Shaping a nanobody against phosphomevalonate kinase

This site on phosphomevalonate kinase, from a Bacillota bacterium, sets aromatic and aliphatic side chains among charged ones on a mostly helical surface. Burying the oily groups is generally rewarded, while stripping water from the charged ones is costly unless they find new partners. The binder facing this problem is a nanobody of 116 residues. Every structure and binding outcome described here comes from computation rather than experiment.

Target sequence: MKIFLISGKAGSGKNEVASIIKEQLGNTVITAFSKYIKLYALEFTDWDGRDITKPRTFLQGMGDKLRSIDENFLTDRLIQDFEVYKNNFENVIISDVRLPHEIEYIKEKCSEKVYSIRVNSTKNKRNLMESEKEHHTELDLDNYDKFDFIIENNFDENLKENIKKVLEEIK

Starting nanobody: EVQLVESGGGLVQAGGSLRLFCAASGFNLGNYLMAWLRQAPGKRREWVALISKEGKTSYADSVKDRFTISRDNAKNTVSLQMNSLKPEDTAIYFCARFGTRRGLLWGQGTQVTVSS

Predicted complex (target, then binder):
């Protein structure tokens, strides 16, 4: 089984990239860290599981609290499911990787081939506020330089071909 | 059988103290992240305190500096020391275990009532 770790800023199109990878590879499951936080919300609250009724305060707070007291807790929970996925799928995609240590920990703990992919969006370059924000060089994944691949998403027809070229290098 | 049993609840005057206990059976508590939650009548269940396998703790703002979560792995227990109790602390208190494929494990709860 191959493991694909997708990261990117909000609005970068990382979910779209994940869907295209699944489409081109076949036999692939897409999952996320947020899935497990939602499962806990179903257990601990009266939430009925619908997005319109989701307990936003619980979801936001629980994820942050869990990461703060045990940085590997959510990642370990995710890795436990890989034993199930490898029986049914050739590939797994994690669509919402947020932190450098999540990437490094998965690479350390898993014997499977792990590929980290950063999705960048060039359409954000036209926002002049970005030049002021990019003086902050201490952003977690923005300064991470060990991604296996970088995909530029211009929200055009080239995206599928760019992804295809990346996947041809993975063998 | 795998279970959690809470105890130590009761009636206490405002400003008083209680210590809650959570006894685990059928598994090693030391291998898990543990929590205390509470539910007041007519309210949603809320987080009170978390403790990692290594003993690192986190608290809800409403109980910070008044409540202390601790674990005793030799006795297979988690406890919650509650000081400076207020009427708004009145609730059923639950102990919970995280991080298993069988979902979350929690007990029946223990009632805490704080009178003015």
């Amino acid at each position: 089984m191959k493991i694909f770790l997708i990261s990117g800023k909000a609005g970068s199109g990382k979910n779209e990239v994940a869907s295209i990878i699944k489409e081109q590879l076949g036999n692939t499951v897409i999952t996320a860290f947020s899935k497990y936080i939602k499962l806990y919300a179903l257990e601990f609250t009266d939430w009925d599981g619908r997005d319109i009724t989701k307990p936003r305060t619980f979801l936001q707070g629980m994820g942050d609290k869990l990461r703060s007291i045990d940085e590997n807790f959510l990642t370990d929970r995710l890795i436990q499911d890989f034993e199930v996925y490898k029986n049914n799928f050739e590939n797994v995609i994690i669509s919402d990787v947020r932190l450098p240590h999540e990437i490094e920990y998965i690479k350390e703990k898993c014997s499977e081939k792990v590929y980290s992919i950063r999705v960048n969006s060039t359409k954000n370059k036209r926002n002049l506020m970005e030049s002021e924000k990019e003086h902050h060089t201490e952003l977690d994944l923005d300064n991470y330089d060990k991604f296996d691949f970088i995909i530029e998403n211009n929200f055009d027809e080239n995206l599928k071909e760019n992804i295809k070229k990346v996947l041809e290098e993975i063998k | 059988e795998v279970q959690l049993v809470e105890s130590g609840g009761g009636l206490v005057q405002a400003g008083g103290s209680l210590r809650l206990f959570c006894a685990a059976s059928g598994f090693n508590l030391g291998n898990y992240l543990m929590a205390w939650l509470r539910q007041a009548p007519g309210k949603r269940r809320e987080w009170v305190a978390l403790i990692s396998k290594e003993g690192k703790t986190s608290y809800a703002d409403s109980v910070k500096d008044r409540f202390t979560i601790s674990r005793d792995n030799a006795k297979n227990t988690v406890s919650l020391q509650m000081n400076s109790l207020k009427p708004e602390d009145t609730a059923i208190y639950f102990c919970a275990r995280f991080g298993t494929r069988r979902g979350l494990l929690w007990g029946q709860g223990t009632q805490v009532t704080v009178s003015s």

Numbering runs sequentially along each chain, without an antibody scheme. At the start, the binder's framework residues L37, W47 and W106 and its CDR3 residues F98 and L104 gather around target F44, while binder L33, L50 and K56 rest against target I69. Each design makes one substitution in the working design, meaning the best sequence so far.

Relative to the starting nanobody, L104G in CDR3 strengthens the predicted association with the target. The leucine lies against target Y40, E43 and F44, whereas glycine offers a backbone hydrogen bond to E43. Binder G99 gains a backbone bond to target Y40 and binder R44 reaches target T53 and P55, although binder R101 loses its salt bridge to target D81. Removing the side chain may let the loop's backbone settle closer. L104G enters the working design.

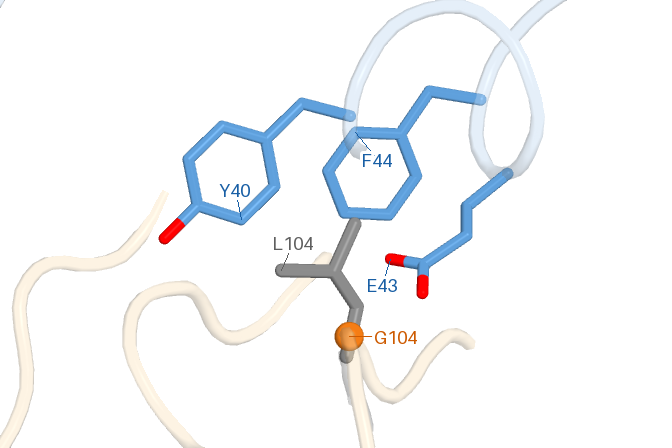
Binder L104G beside target Y40, E43 and F44, with the old side chain in gray, the new residue in orange and the target's residues in blue. Each close-up shows one of several predicted models, with close polar atoms joined by dashes; the description keeps to bonds found in a majority of the models.

Against the target, L50E in CDR2 makes for a far worse predicted binder. Leucine touches target I69, but the glutamate design cannot be placed reliably, so its contacts are unknown. A plausible cost is putting a charge against a hydrophobic surface. The working design keeps L50.

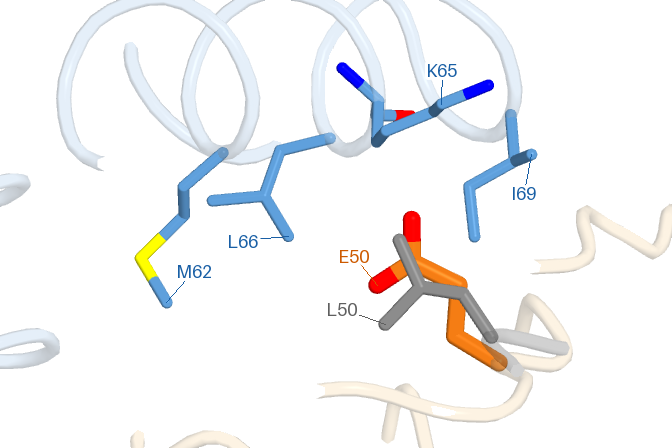
Binder L50E with target M62, K65, L66 and I69.

Should K56R be made in CDR2, recognition of the target is expected to stay about the same. Both side chains lean on target I69. Arginine adds a hydrogen bond to that residue's backbone, while binder R101 loses contact with target R77. The changes may offset each other, and K56 stays.

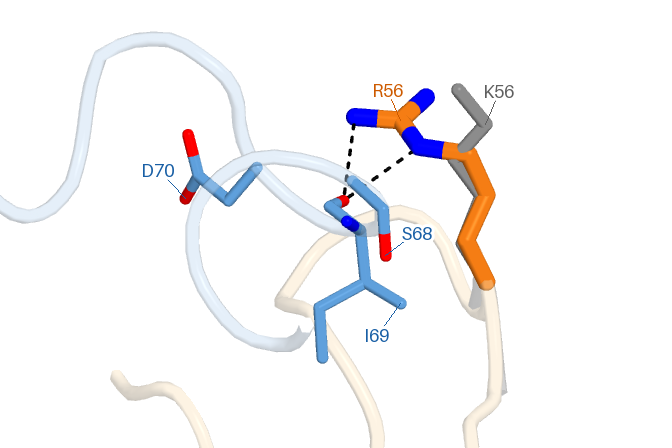
Binder K56R near target S68, I69 and D70.

Under F98P in CDR3, the computed affinity moves upward. Phenylalanine touches target Y40, F44, L66 and F73, and proline retains only Y40 and F44. Binder L33 and R44 also lose some contacts. In exchange, binder R45 and G99 gain hydrogen bonds to target E43, and binder L50 reaches target F44. Proline's restricted backbone may hold the loop in a shape that seats its neighbors better. F98P is carried forward.

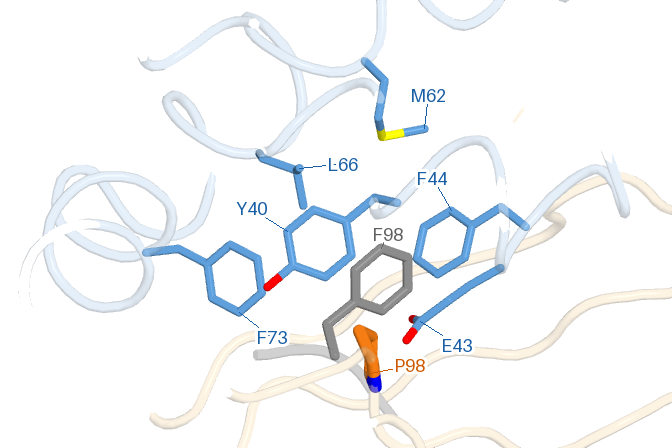
Binder F98P among target Y40, E43, F44, M62, L66 and F73.

For G104N, the predicted binding verdict is strongly unfavorable. Glycine by now only grazes target E43, while asparagine presses against target Y40, E43 and F44, much as the original leucine does. Binder G99 loses its backbone bond to target E43, and binder L50 leaves target F44. Since both leucine and asparagine trail glycine, a side chain here probably obstructs the fit. G104 remains.

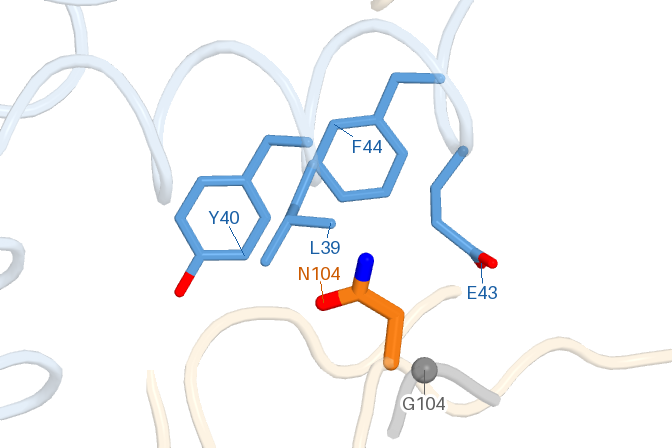
Binder G104N with target L39, Y40, E43 and F44.

Relative to the working design, L50V weakens the modelled association. Leucine spans target F44 and I69, but the shorter valine reaches only I69. Binder W47 also loses target M62, and binder S52 loses its hydrogen bond to the backbone of target I69. Taken with the glutamate result, this suggests that the position needs reach as well as hydrophobicity. Leucine is retained.

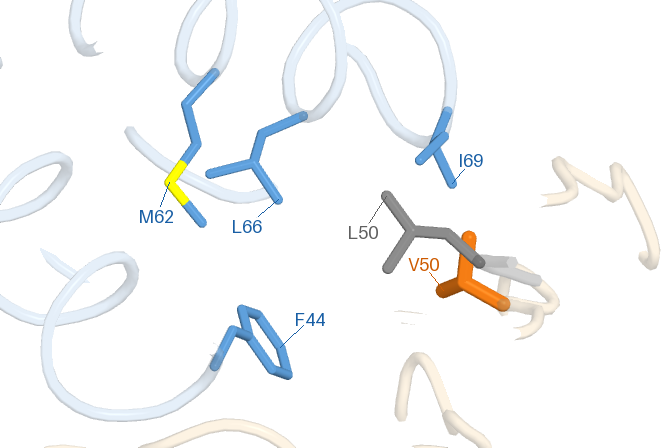
Binder L50V beside target F44, M62, L66 and I69.

S52V in CDR2 is predicted to make a much worse binder. Serine sits against target I69 and hydrogen bonds to its backbone. Valine touches target I69 and F73 but has no hydroxyl for that bond. Binder L33 and L50 both lose target I69, and binder G99 loses its bond to target Y40, so the added bulk may be displacing the surrounding interface. S52 stays.

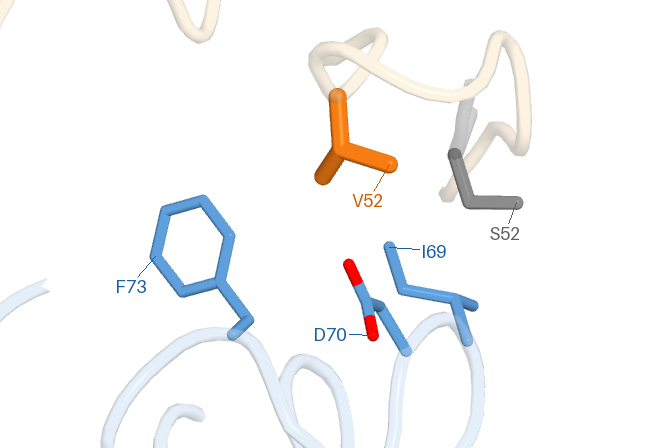
Binder S52V near target I69, D70 and F73.

Should G99M be made in CDR3, predicted recognition continues essentially unaltered. The backbone hydrogen bonds to target Y40 and E43 survive, and methionine adds packing against target L39 and Y40. The useful part of this residue appears to be its backbone. The working design keeps glycine.

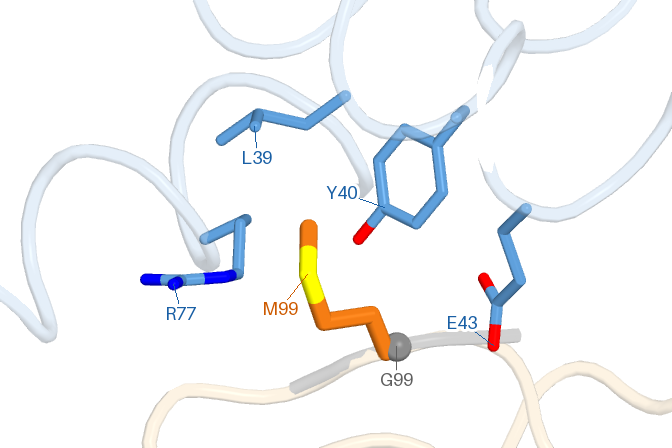
Binder G99M with target L39, Y40, E43 and R77.

Under P98I, the computed affinity drops sharply. Isoleucine keeps proline's contacts with target Y40 and F44 and adds F73. However, binder R45 and S52 lose their bonds to the target backbone, and binder L50 parts from target F44. Isoleucine and phenylalanine both cover more target residues than proline yet fare worse, which points to loop shape as the likelier influence. P98 is kept.

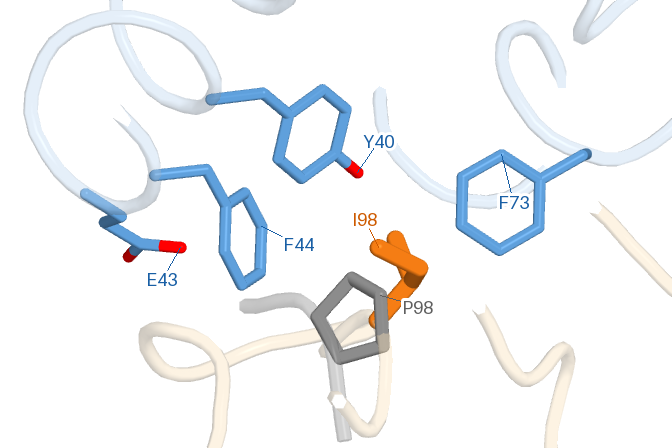
Binder P98I beside target Y40, E43, F44 and F73.

Looking at T100S in CDR3, the modelled binding verdict is neutral. Threonine and serine alike only brush target R77 and Q80, so the deleted methyl group probably has little to do at the interface. T100 remains.

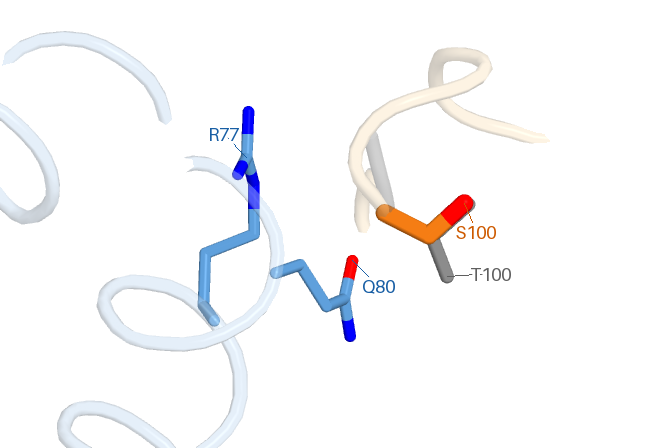
Binder T100S near target R77 and Q80.

Compared with the working design, E54N in CDR2 leaves the predicted association about the same. Glutamate sits near the similarly charged target D70, while asparagine makes no consistent contact. Relieving repulsion might seem useful, but water may already screen these charges. E54 stays.

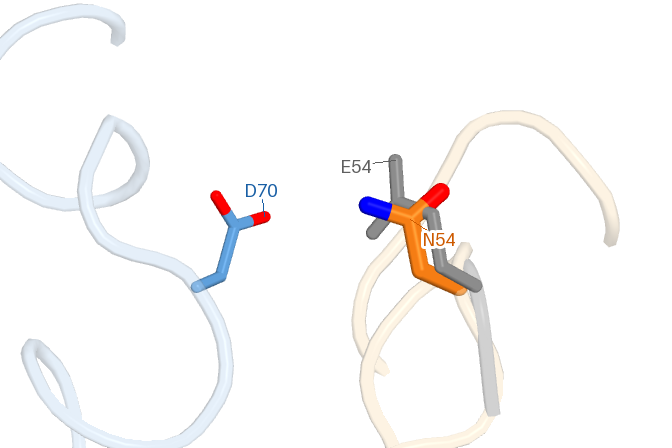
Binder E54N with target D70.

Against this target, L33I in CDR1 makes for a worse predicted binder. Leucine rests on target I69 and F73. Isoleucine keeps both and adds target D70, while binder K56 gains a bond to the backbone of target S68. These contacts do not explain the decline, and the substitution is dropped.

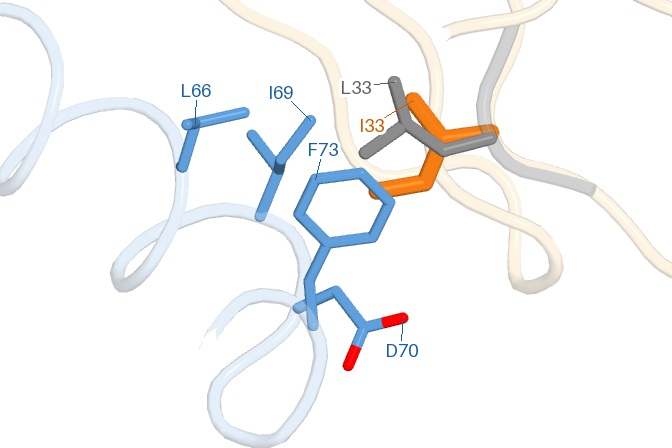
Binder L33I among target L66, I69, D70 and F73.

Should S52N be made, recognition is expected to deteriorate greatly. Like serine, asparagine touches target I69 and bonds to its backbone. Binder K56 gains a bond to target S68, and binder E54 is no longer close to target D70, so the contacts show no obvious penalty. With valine also faring badly, limited room is a reasonable inference. Serine is retained.

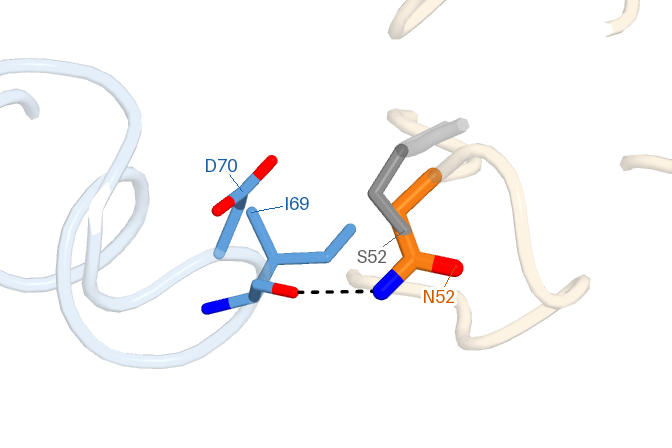
Binder S52N beside target I69 and D70.

Under L33Y, the modelled affinity falls steeply. Tyrosine keeps target F73 and hydrogen bonds to target D70, but gives up leucine's contact with target I69. Binder W47 loses target M62, binder L50 loses target F44, and binder S52 loses its hydrogen bond. The large ring may push these neighbors away, and since isoleucine also falls short, leucine's particular shape seems to matter. L33 remains.

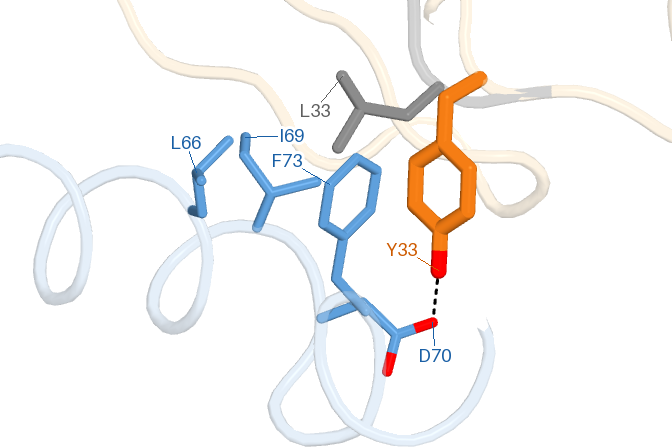
Binder L33Y with target L66, I69, D70 and F73.

For G99T, the predicted binding verdict is unfavorable. Threonine preserves glycine's backbone hydrogen bonds to target Y40 and E43, and adds packing against Y40 and a further bond to E43, so the contacts leave the loss unexplained. Since the longer methionine is tolerated, the trouble may be threonine's branch next to the backbone, which could strain the loop. G99 stays.

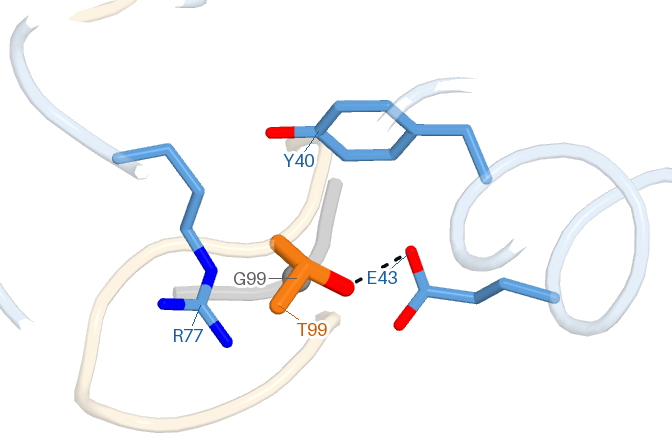
Binder G99T near target Y40, E43 and R77.

Relative to the working design, S58A in CDR2 strengthens the computed association. Serine lightly touches target K65 and I69, and alanine skims only I69. Such faint contacts do not account for the gain, though shedding a hydroxyl near a hydrophobic residue could lower the cost of displacing water. S58A joins the working design.

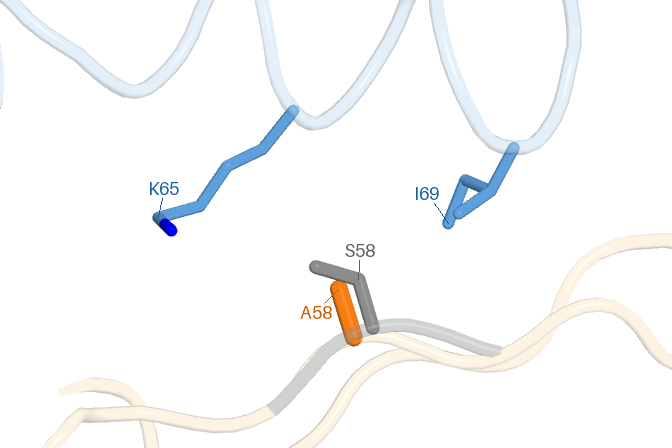
Binder S58A beside target K65 and I69.

The best design overall combines L104G, F98P and S58A. It is predicted to bind far better than the starting nanobody, although confidence in its modelled interface is only moderate.

Final nanobody: EVQLVESGGGLVQAGGSLRLFCAASGFNLGNYLMAWLRQAPGKRREWVALISKEGKTAYADSVKDRFTISRDNAKNTVSLQMNSLKPEDTAIYFCARPGTRRGGLWGQGTQVTVSS

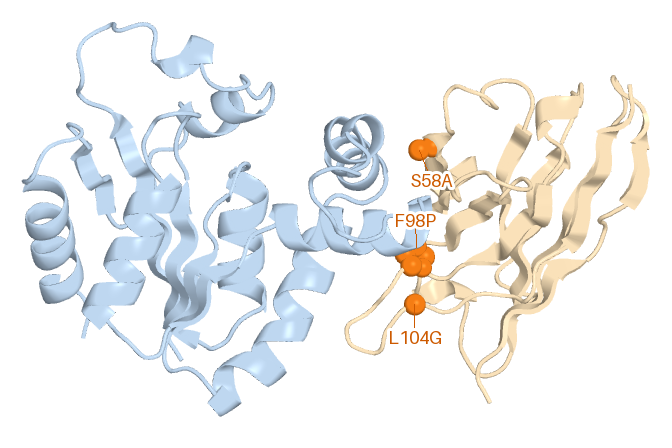
The whole final complex, with the target in pale blue, the binder in pale orange and the side chains that differ from the start as orange spheres.

The predictions favor a binder that covers target F44 and I69 with closely fitted hydrophobic side chains. Binder L37, W47 and P98 surround F44, binder L33 lies on I69 and neighboring target F73, and binder L50 bridges the two patches. Leucine is the preferred residue among those tried at binder positions 33 and 50. Binder Q39, R44 and R45 also engage target D46, though no substitution tests these or the other framework contacts.

Around that core, the models favor compact residues in the binder: proline at 98, glycine at 104, alanine at 58, and serine at 52 to bond with the backbone of target I69. Position 99 bonds through its backbone to target Y40 and E43 and accepts glycine or methionine, while the modest changes at binder positions 54, 56 and 100 matter little. The predictions argue against a negative charge or a shorter chain at 50, isoleucine or tyrosine at 33, threonine at 99, and added bulk at 52, 98 or 104, even when the larger residue touches more of the target.